The target was a HEAT repeat domain-containing protein from Candidatus Micrarchaeota, or possibly one domain of it: MASPSNPILERLMLNAIKDPGELAEFAASHENPEVCKEALDKLMKMDLLEERKAALICSVVKKTSHEPVARHALGYCAVSTLPDNVKARMLRKALDEIKFESVRKEMEAWLKEHGY

The starting binder was a nanobody of 123 residues: QVQLQESGGGLVQAGGSLRLSCAASERLSDSYSVGWFRQAPGREREFLAQIIFRYDVAYYAESVKDRTTISRDNAKNTVYLEMNNLNADDTGIYFCAALRGRYSTDPADYDYWGQGTQVTVSS

A model of the two together, with the target as the first chain:
Amino acid sequence: MASPSNPILERLMLNAIKDPGELAEFAASHENPEVCKEALDKLMKMDLLEERKAALICSVVKKTSHEPVARHALGYCAVSTLPDNVKARMLRKALDEIKFESVRKEMEAWLKEHGY
Amino acid sequence: QVQLQESGGGLVQAGGSLRLSCAASERLSDSYSVGWFRQAPGREREFLAQIIFRYDVAYYAESVKDRTTISRDNAKNTVYLEMNNLNADDTGIYFCAALRGRYSTDPADYDYWGQGTQVTVSS
């Protein structure tokens, strides 16, 4: 298997991932934050239940070592098409596990803005 | 005042593609988002897609998500809408609009609007 440090090869590896859980794990653990964000974008366009997409995206928020990836994933978690009360429950469950203070504050602001 | 200008409209054959541009008169901060809407004659403006600058994420109307991409070029201060596999129902005036702060599909929430660009899909 080729080294993931090559951007072209990294994107070929990304394009080969078909399983949504594997895609989320790739997005949470890969070293290149731009490739991680592309993985999240791919996940969001997959034909999956919105609740599953949101759960997988929120798992990336909790696991990633890159603030830009966490912020990207938070965006998807917060703007999903699920009802606001469902989104609020998912965000609240993730709240204590967020590594980045700026991301946590944005999640808290979203909850307050929407009455939660 | 932020001014938005759409370009890239015109006549497109059915099955073809469009690529619209939304140029802002000044650089928009990451507190903004930009959405694309369209309006067919006699109908309300319909949300198509939004890019939220703070998170660098895009959101799409379900009816068009499989054939639509919204993107941003920070260097050119421009937001793009690409849509493939066009049909007659895609005919209308396409608008870009800017909103400070949040996700919204409601045209009434958007603060700044472009003048619109006509897209006509021929059979």

The site was mostly helical. It included the target's Lys45 and Asp47, a stretch from Arg71 to Thr81, and a helix bearing Glu106, Met107 and Trp110. Residues are numbered sequentially along each chain, without an antibody numbering scheme. Every structure and binding effect here came from computation, and nothing was measured.

Each trial was compared with the best design so far, the reference. At first this was the starting nanobody, which could not be placed on the target with confidence.

The first trial changed the binder's valine 57 to methionine and alanine 58 to arginine, both in the CDR2 loop. This variant was predicted to be a weaker binder than the reference. Both side chains grew, but neither design had a reliable pose to show whether that mattered.

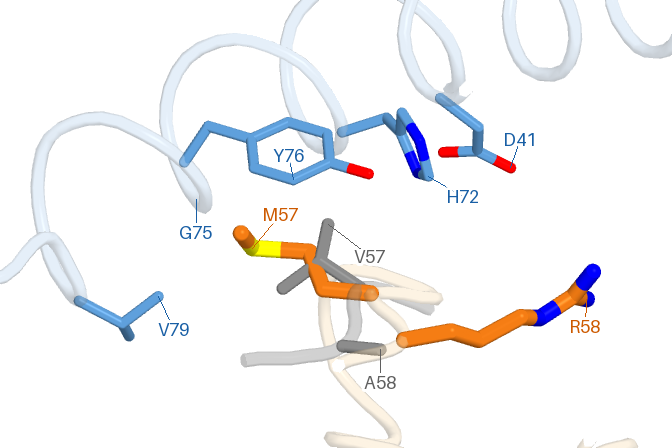
Valine 57 to methionine and alanine 58 to arginine near the target's His72, Tyr76 and Val79, with old side chains gray, new ones orange and target residues blue. Dashes in these pictures mark polar contacts in a single prediction; some don't hold up in repeat predictions, and the text doesn't count them.

The second trial took tyrosine 55 to lysine, also in CDR2. Incorporating it was expected to reduce affinity. A flexible, positive chain replaced an aromatic ring, and the binder's placement stayed uncertain.

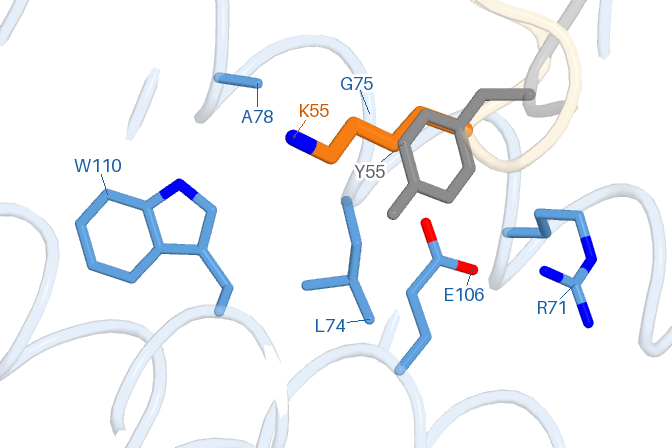
Tyrosine 55 to lysine, with the target's Arg71, Gly75, Glu106 and Trp110.

When its neighbour was changed in the third trial, aspartate 56 to serine, predicted binding declined. Serine kept a small polar group but gave up the negative charge. There were no dependable contacts to explain the loss.

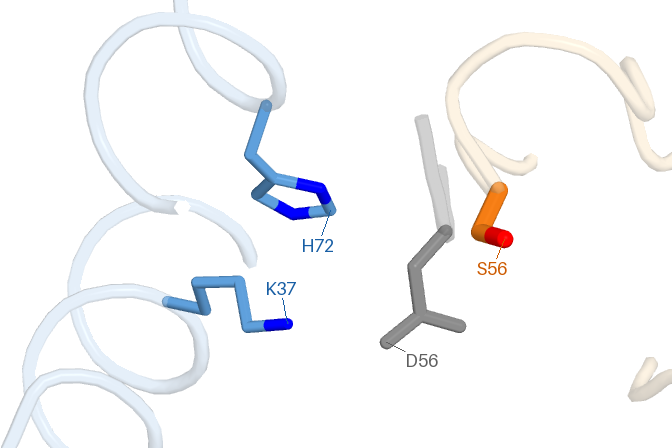
Aspartate 56 to serine, with the target's Lys37 and His72.

The fourth trial, tyrosine 55 to arginine, gave a variant modelled to engage the target less strongly than the reference did. The pose remained unresolved, but both positive side chains had now fared worse here than the aromatic one.

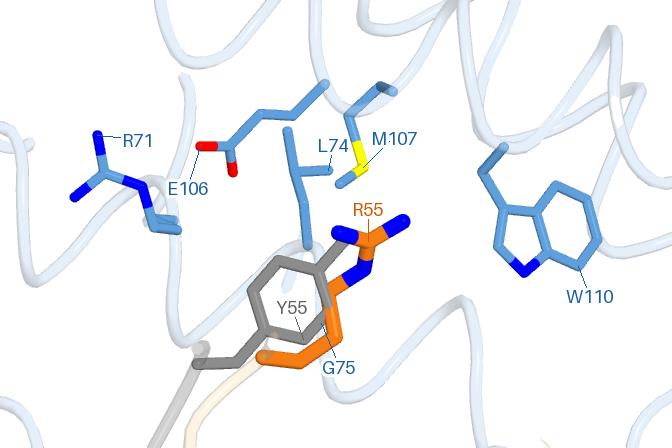
Tyrosine 55 to arginine, with the target's Arg71, Glu106, Met107 and Trp110.

The fifth trial paired valine 34 to leucine in CDR1 with arginine 100 to leucine in CDR3. The result was predicted to be about as effective a binder as the reference. Adding hydrophobic character to these loops did not settle the pose, and the pair was set aside.

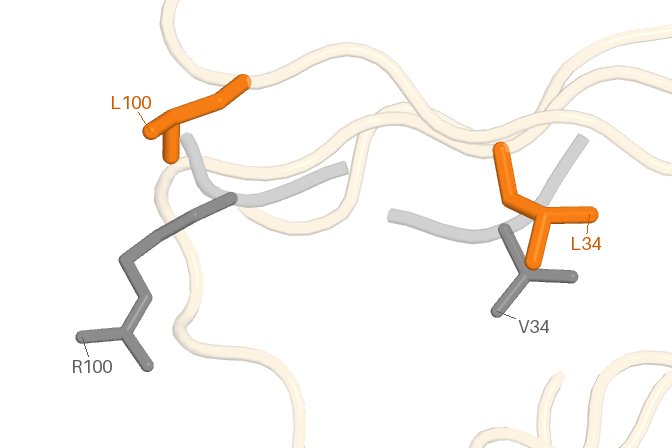
Valine 34 to leucine and arginine 100 to leucine, with no target residue near enough to draw.

Back in CDR2, the sixth trial changed valine 57 to tryptophan, which was expected to lower affinity. The large ring may have been hard to accommodate, though without a trustworthy pose that was only a guess.

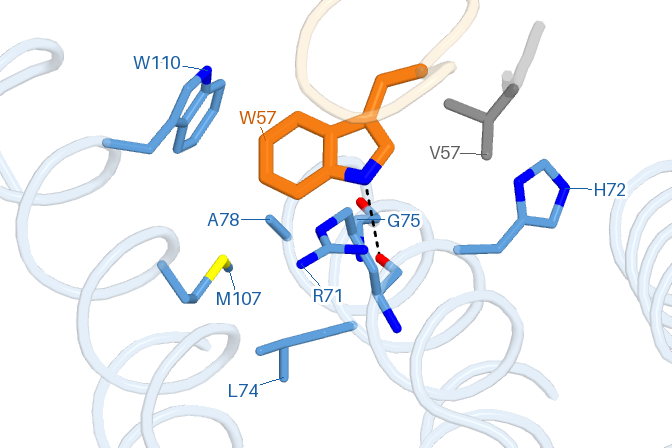
Valine 57 to tryptophan, with the target's Arg71, His72, Gly75 and Trp110.

With aspartate 56 to tyrosine, in the seventh trial, computed binding fell, and no clear placement emerged. A small replacement and a large one had now both done worse, hinting that aspartate offered something beyond its size.

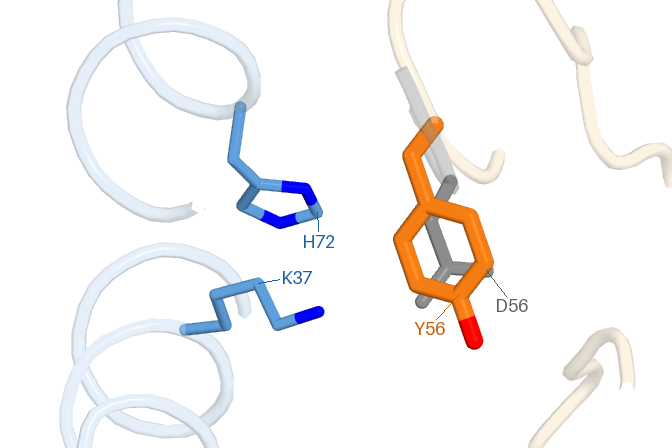
Aspartate 56 to tyrosine, with the target's Lys37 and His72.

The eighth trial combined tyrosine 55 to isoleucine with aspartate 56 to histidine. This variant was predicted to hold the target less strongly than the reference. It removed the tyrosine ring and the negative charge together, and the unsettled model could not separate their effects.

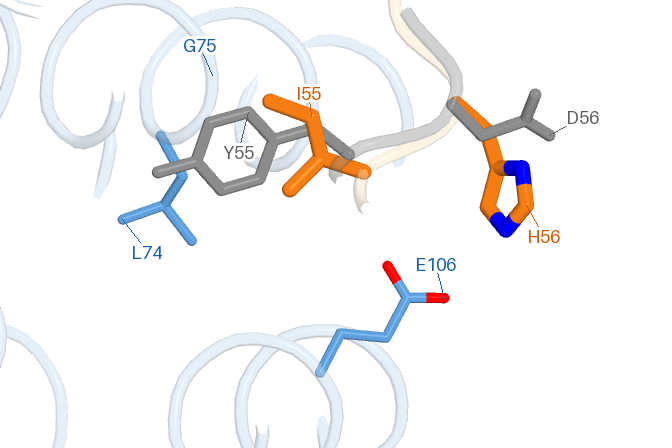
Tyrosine 55 to isoleucine and aspartate 56 to histidine, with the old binder laid onto the new pose beside the target's Leu74, Gly75 and Glu106.

The ninth trial made tyrosine 55 to glutamine and valine 57 to histidine, giving a weaker predicted binder. Both positions became more polar, but again no credible contacts were available to explain the result. The starting nanobody remained the reference.

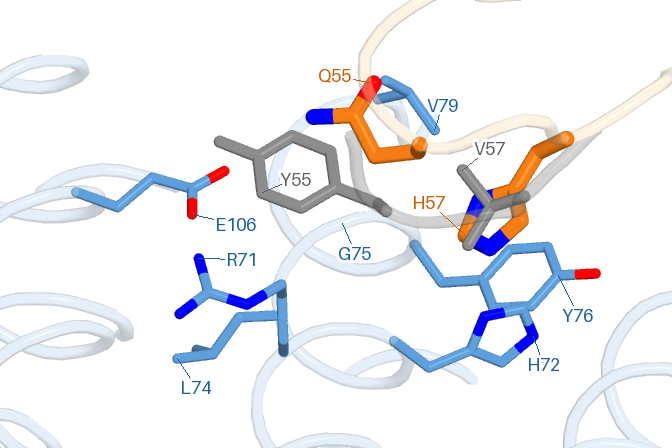
Tyrosine 55 to glutamine and valine 57 to histidine, with the target's Arg71, His72, Tyr76 and Val79.

The tenth trial changed alanine 58 to valine, a substitution expected to boost affinity. The binder now took up a well-defined pose, with a backbone hydrogen bond between its Val58 and the target's Tyr76. A backbone bond needs no particular side chain, so valine's role was probably indirect. Its branched side chain favors an extended backbone and may have helped hold this part of CDR2 in position. The variant became the reference.

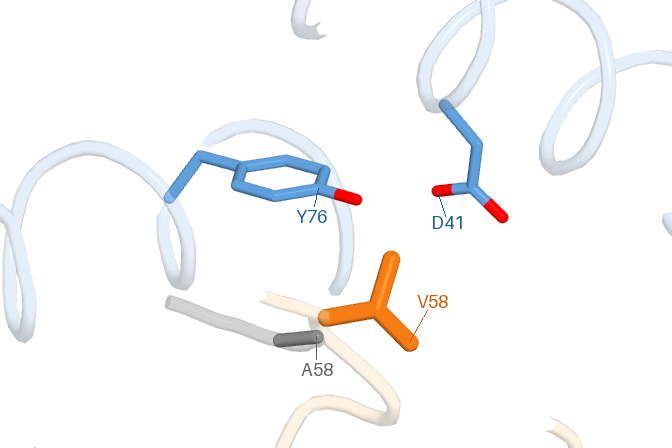
Alanine 58 to valine, with the target's Asp41 and Tyr76.

When tyrosine 55 to tryptophan was introduced in the eleventh trial, predicted binding improved greatly. The tyrosine had rested against the target's Gly75, Val79 and Met107, with a backbone hydrogen bond to His72. Tryptophan kept that bond and the contacts with Gly75 and Met107, let go of Val79, and reached Arg71, Glu106 and Trp110.

Glycine has no side chain, so Gly75 plausibly left room on the helix for a broad, flat ring, which tryptophan filled more completely than tyrosine. That would also fit the poorer showing of the nonaromatic replacements, although those were tried before there was a pose.

Elsewhere, the binder's Arg54 gained a backbone hydrogen bond to the target's Arg71, and its Thr69 a hydrogen bond to the target's Lys45. Less favorably, the binder's Lys65 came near the target's similarly charged Lys53. Trp55 was carried forward alongside Val58.

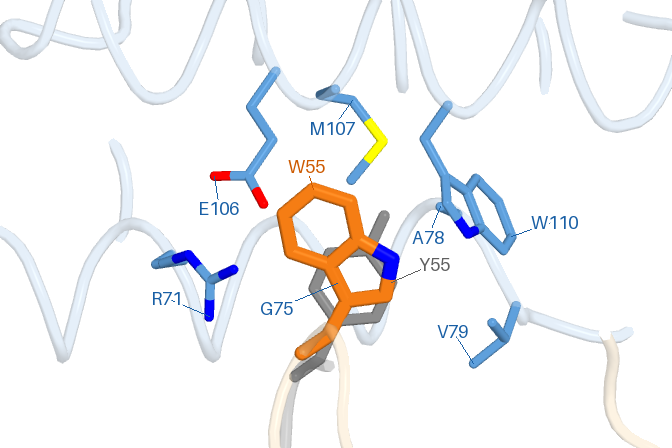
Tyrosine 55 to tryptophan, with the target's Arg71, Gly75, Val79, Glu106, Met107 and Trp110.

The twelfth trial changed arginine 54 to glycine, and the variant was modelled to engage the target far less strongly than the reference. Besides its backbone bond, this CDR2 arginine had formed a salt bridge with the target's Glu106 and leaned on Trp110, despite lying near the positive Arg71. With glycine, the pose was no longer reliable. Losing the charge and the packing likely contributed, and glycine may also have loosened the loop.

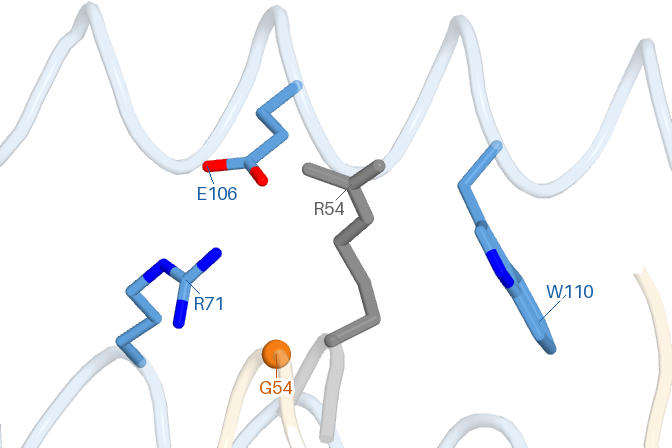
Arginine 54 to glycine, laid onto the earlier pose beside the target's Arg71, Glu106 and Trp110.

The thirteenth trial, aspartate 56 to leucine, produced a weaker binder by prediction. Asp56 had made a backbone hydrogen bond with the target's His72, whereas leucine only grazed that residue. The binder's Thr69 also lost its bond to Lys45, and its Tyr103 lost contact with the target's Val79 and Trp110. Aspartate often stabilizes turns, so it may have shaped the loop in a way that serine, tyrosine and leucine could not.

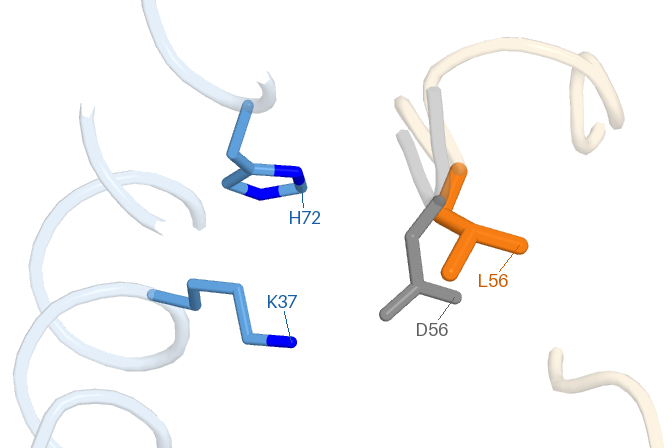
Aspartate 56 to leucine, with the target's Lys37 and His72.

The fourteenth trial brought together tryptophan 55 to glutamine and valine 57 to leucine. Incorporating them was expected to cut affinity sharply. Trp55 had spread from the target's Gly75 across to Trp110, and Val57 had nestled against Gly75 and Tyr76. The variant lost its well-defined pose. Removing the ring was a natural suspect, but every other variant that altered Val57 had also fared worse, so the blame could not be assigned. The reference stayed as it was.

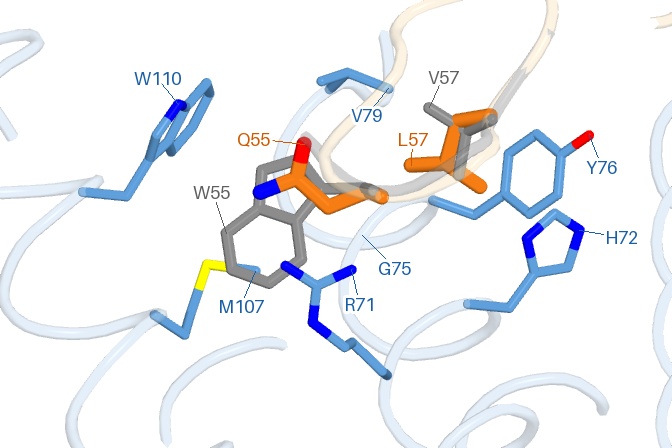
Tryptophan 55 to glutamine and valine 57 to leucine, laid onto the earlier pose beside the target's Gly75, Tyr76, Met107 and Trp110.

In the fifteenth trial, tyrosine 59 to phenylalanine in CDR2 came with tyrosine 103 to arginine in CDR3, and predicted binding improved. Tyr59 had made no lasting contact, while Phe59, without the hydroxyl, settled against the target's Tyr76 and Val79, a surface suited to a nonpolar ring. Arg103 traded the tyrosine's packing on Val79 and Trp110 for a hydrogen bond to the backbone of Val79.

In the framework, the binder's Lys65 gained a backbone hydrogen bond to the target's Lys45 and a salt bridge with Asp47, while Thr69 lost its bond to Lys45. Neither substitution was tried alone, so the credit belonged to the pair, and both entered the reference.

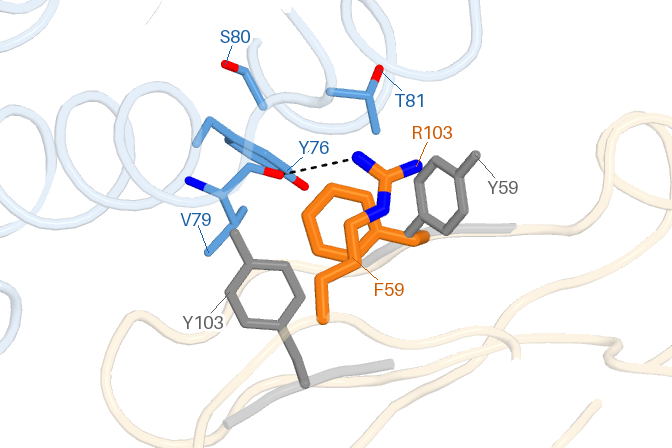
Tyrosine 59 to phenylalanine and tyrosine 103 to arginine, with the old binder laid onto the new pose beside the target's Tyr76, Val79, Ser80 and Thr81.

The sixteenth trial joined arginine 54 to lysine with threonine 105 to serine. The variant was computed to engage the target about as strongly as the reference did. Lysine preserved the backbone bond to Arg71, the salt bridge with Glu106 and the contact with Trp110, and it also packed against Glu106. Position 105, in CDR3, had no persistent contact before or after. Neither substitution was kept.

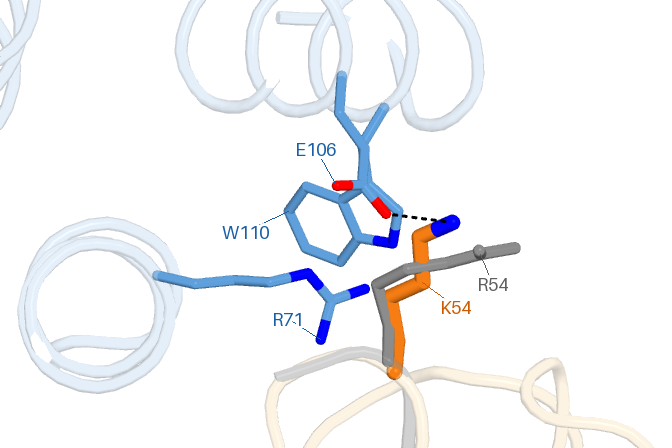
Arginine 54 to lysine, with the target's Arg71, Glu106 and Trp110.

The seventeenth trial made arginine 54 to lysine alone, and this too was predicted to be about as effective a binder as the reference. Lysine made the same contacts as in the paired variant. Set beside glycine, it suggested that a long, positive side chain was what suited this position, with either residue able to serve. Arginine stayed.

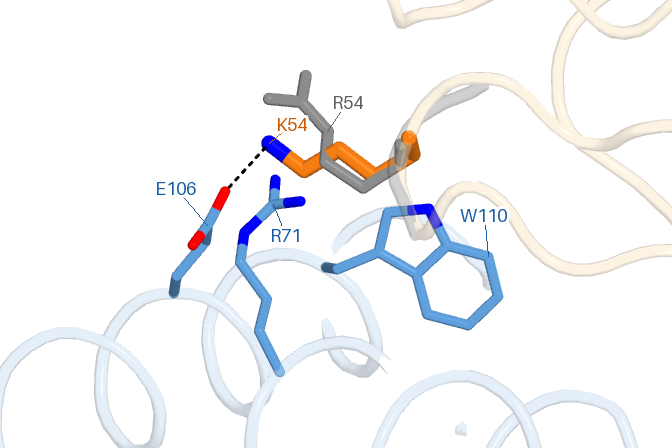
Arginine 54 to lysine on its own, with the target's Arg71, Glu106 and Trp110.

The eighteenth trial changed the binder's aspartate 106 to serine, in CDR3, and was expected to leave affinity essentially unaltered. Neither side chain touched the target consistently, which probably explained why the charge could go with so little effect. The reference was retained.

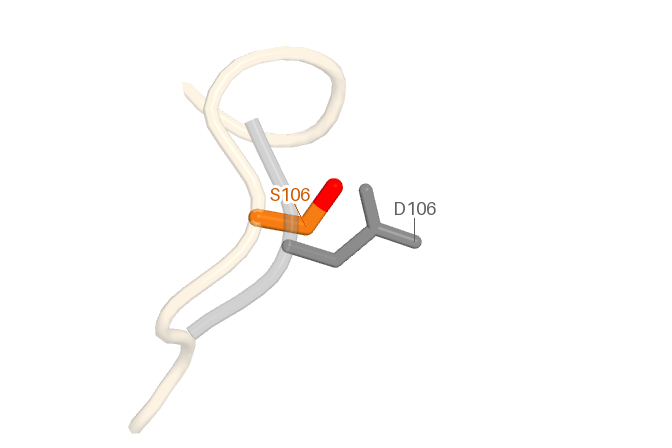
Aspartate 106 to serine in the binder, with no target residue near enough to draw.

The best design overall was therefore the one from the fifteenth trial, carrying Trp55, Val58, Phe59 and Arg103. It was predicted to bind far better than the starting nanobody, and its interface was modelled with confidence.

Its sequence was: QVQLQESGGGLVQAGGSLRLSCAASERLSDSYSVGWFRQAPGREREFLAQIIFRWDVVFYAESVKDRTTISRDNAKNTVYLEMNNLNADDTGIYFCAALRGRRSTDPADYDYWGQGTQVTVSS

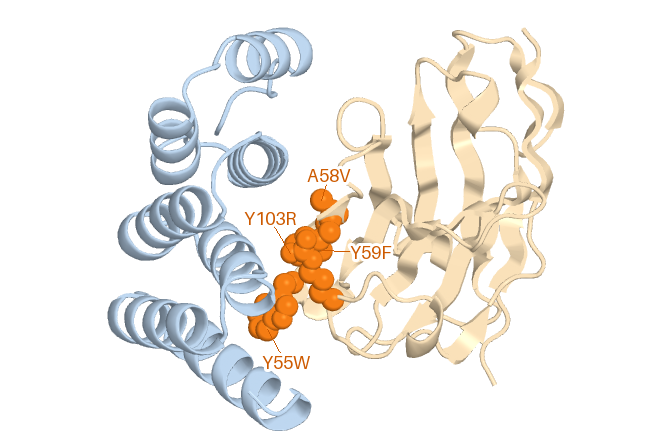
The final complex, with the target pale blue, the binder pale orange and the side chains that differ from the start as orange spheres.

So what did this target want? The predictions favored an interface carried by CDR2, lying along the target's helix from Arg71 to Val79. They favored a long, positive side chain at binder position 54 to meet Glu106 and Trp110, and tryptophan at 55 to cover Gly75 and Met107. Aspartate was preferred at 56, beside His72, and compact, branched valines at 57 and 58, beside Tyr76. Phenylalanine at 59 and arginine at 103, both reaching Val79, were favored as a pair. Around that core, the binder's Ile52 rested on Val79, and its framework residues Tyr60, Lys65 and Thr68 met the target's Lys45, with Lys65 also pairing with Asp47.

The predictions argued against glycine at 54, nonaromatic side chains at 55, replacing Asp56 and enlarging Val57, though some of that evidence came from paired substitutions or uncertain poses. The changes tried at binder positions 34, 100, 105 and 106, all away from the modelled interface, offered no predicted gain.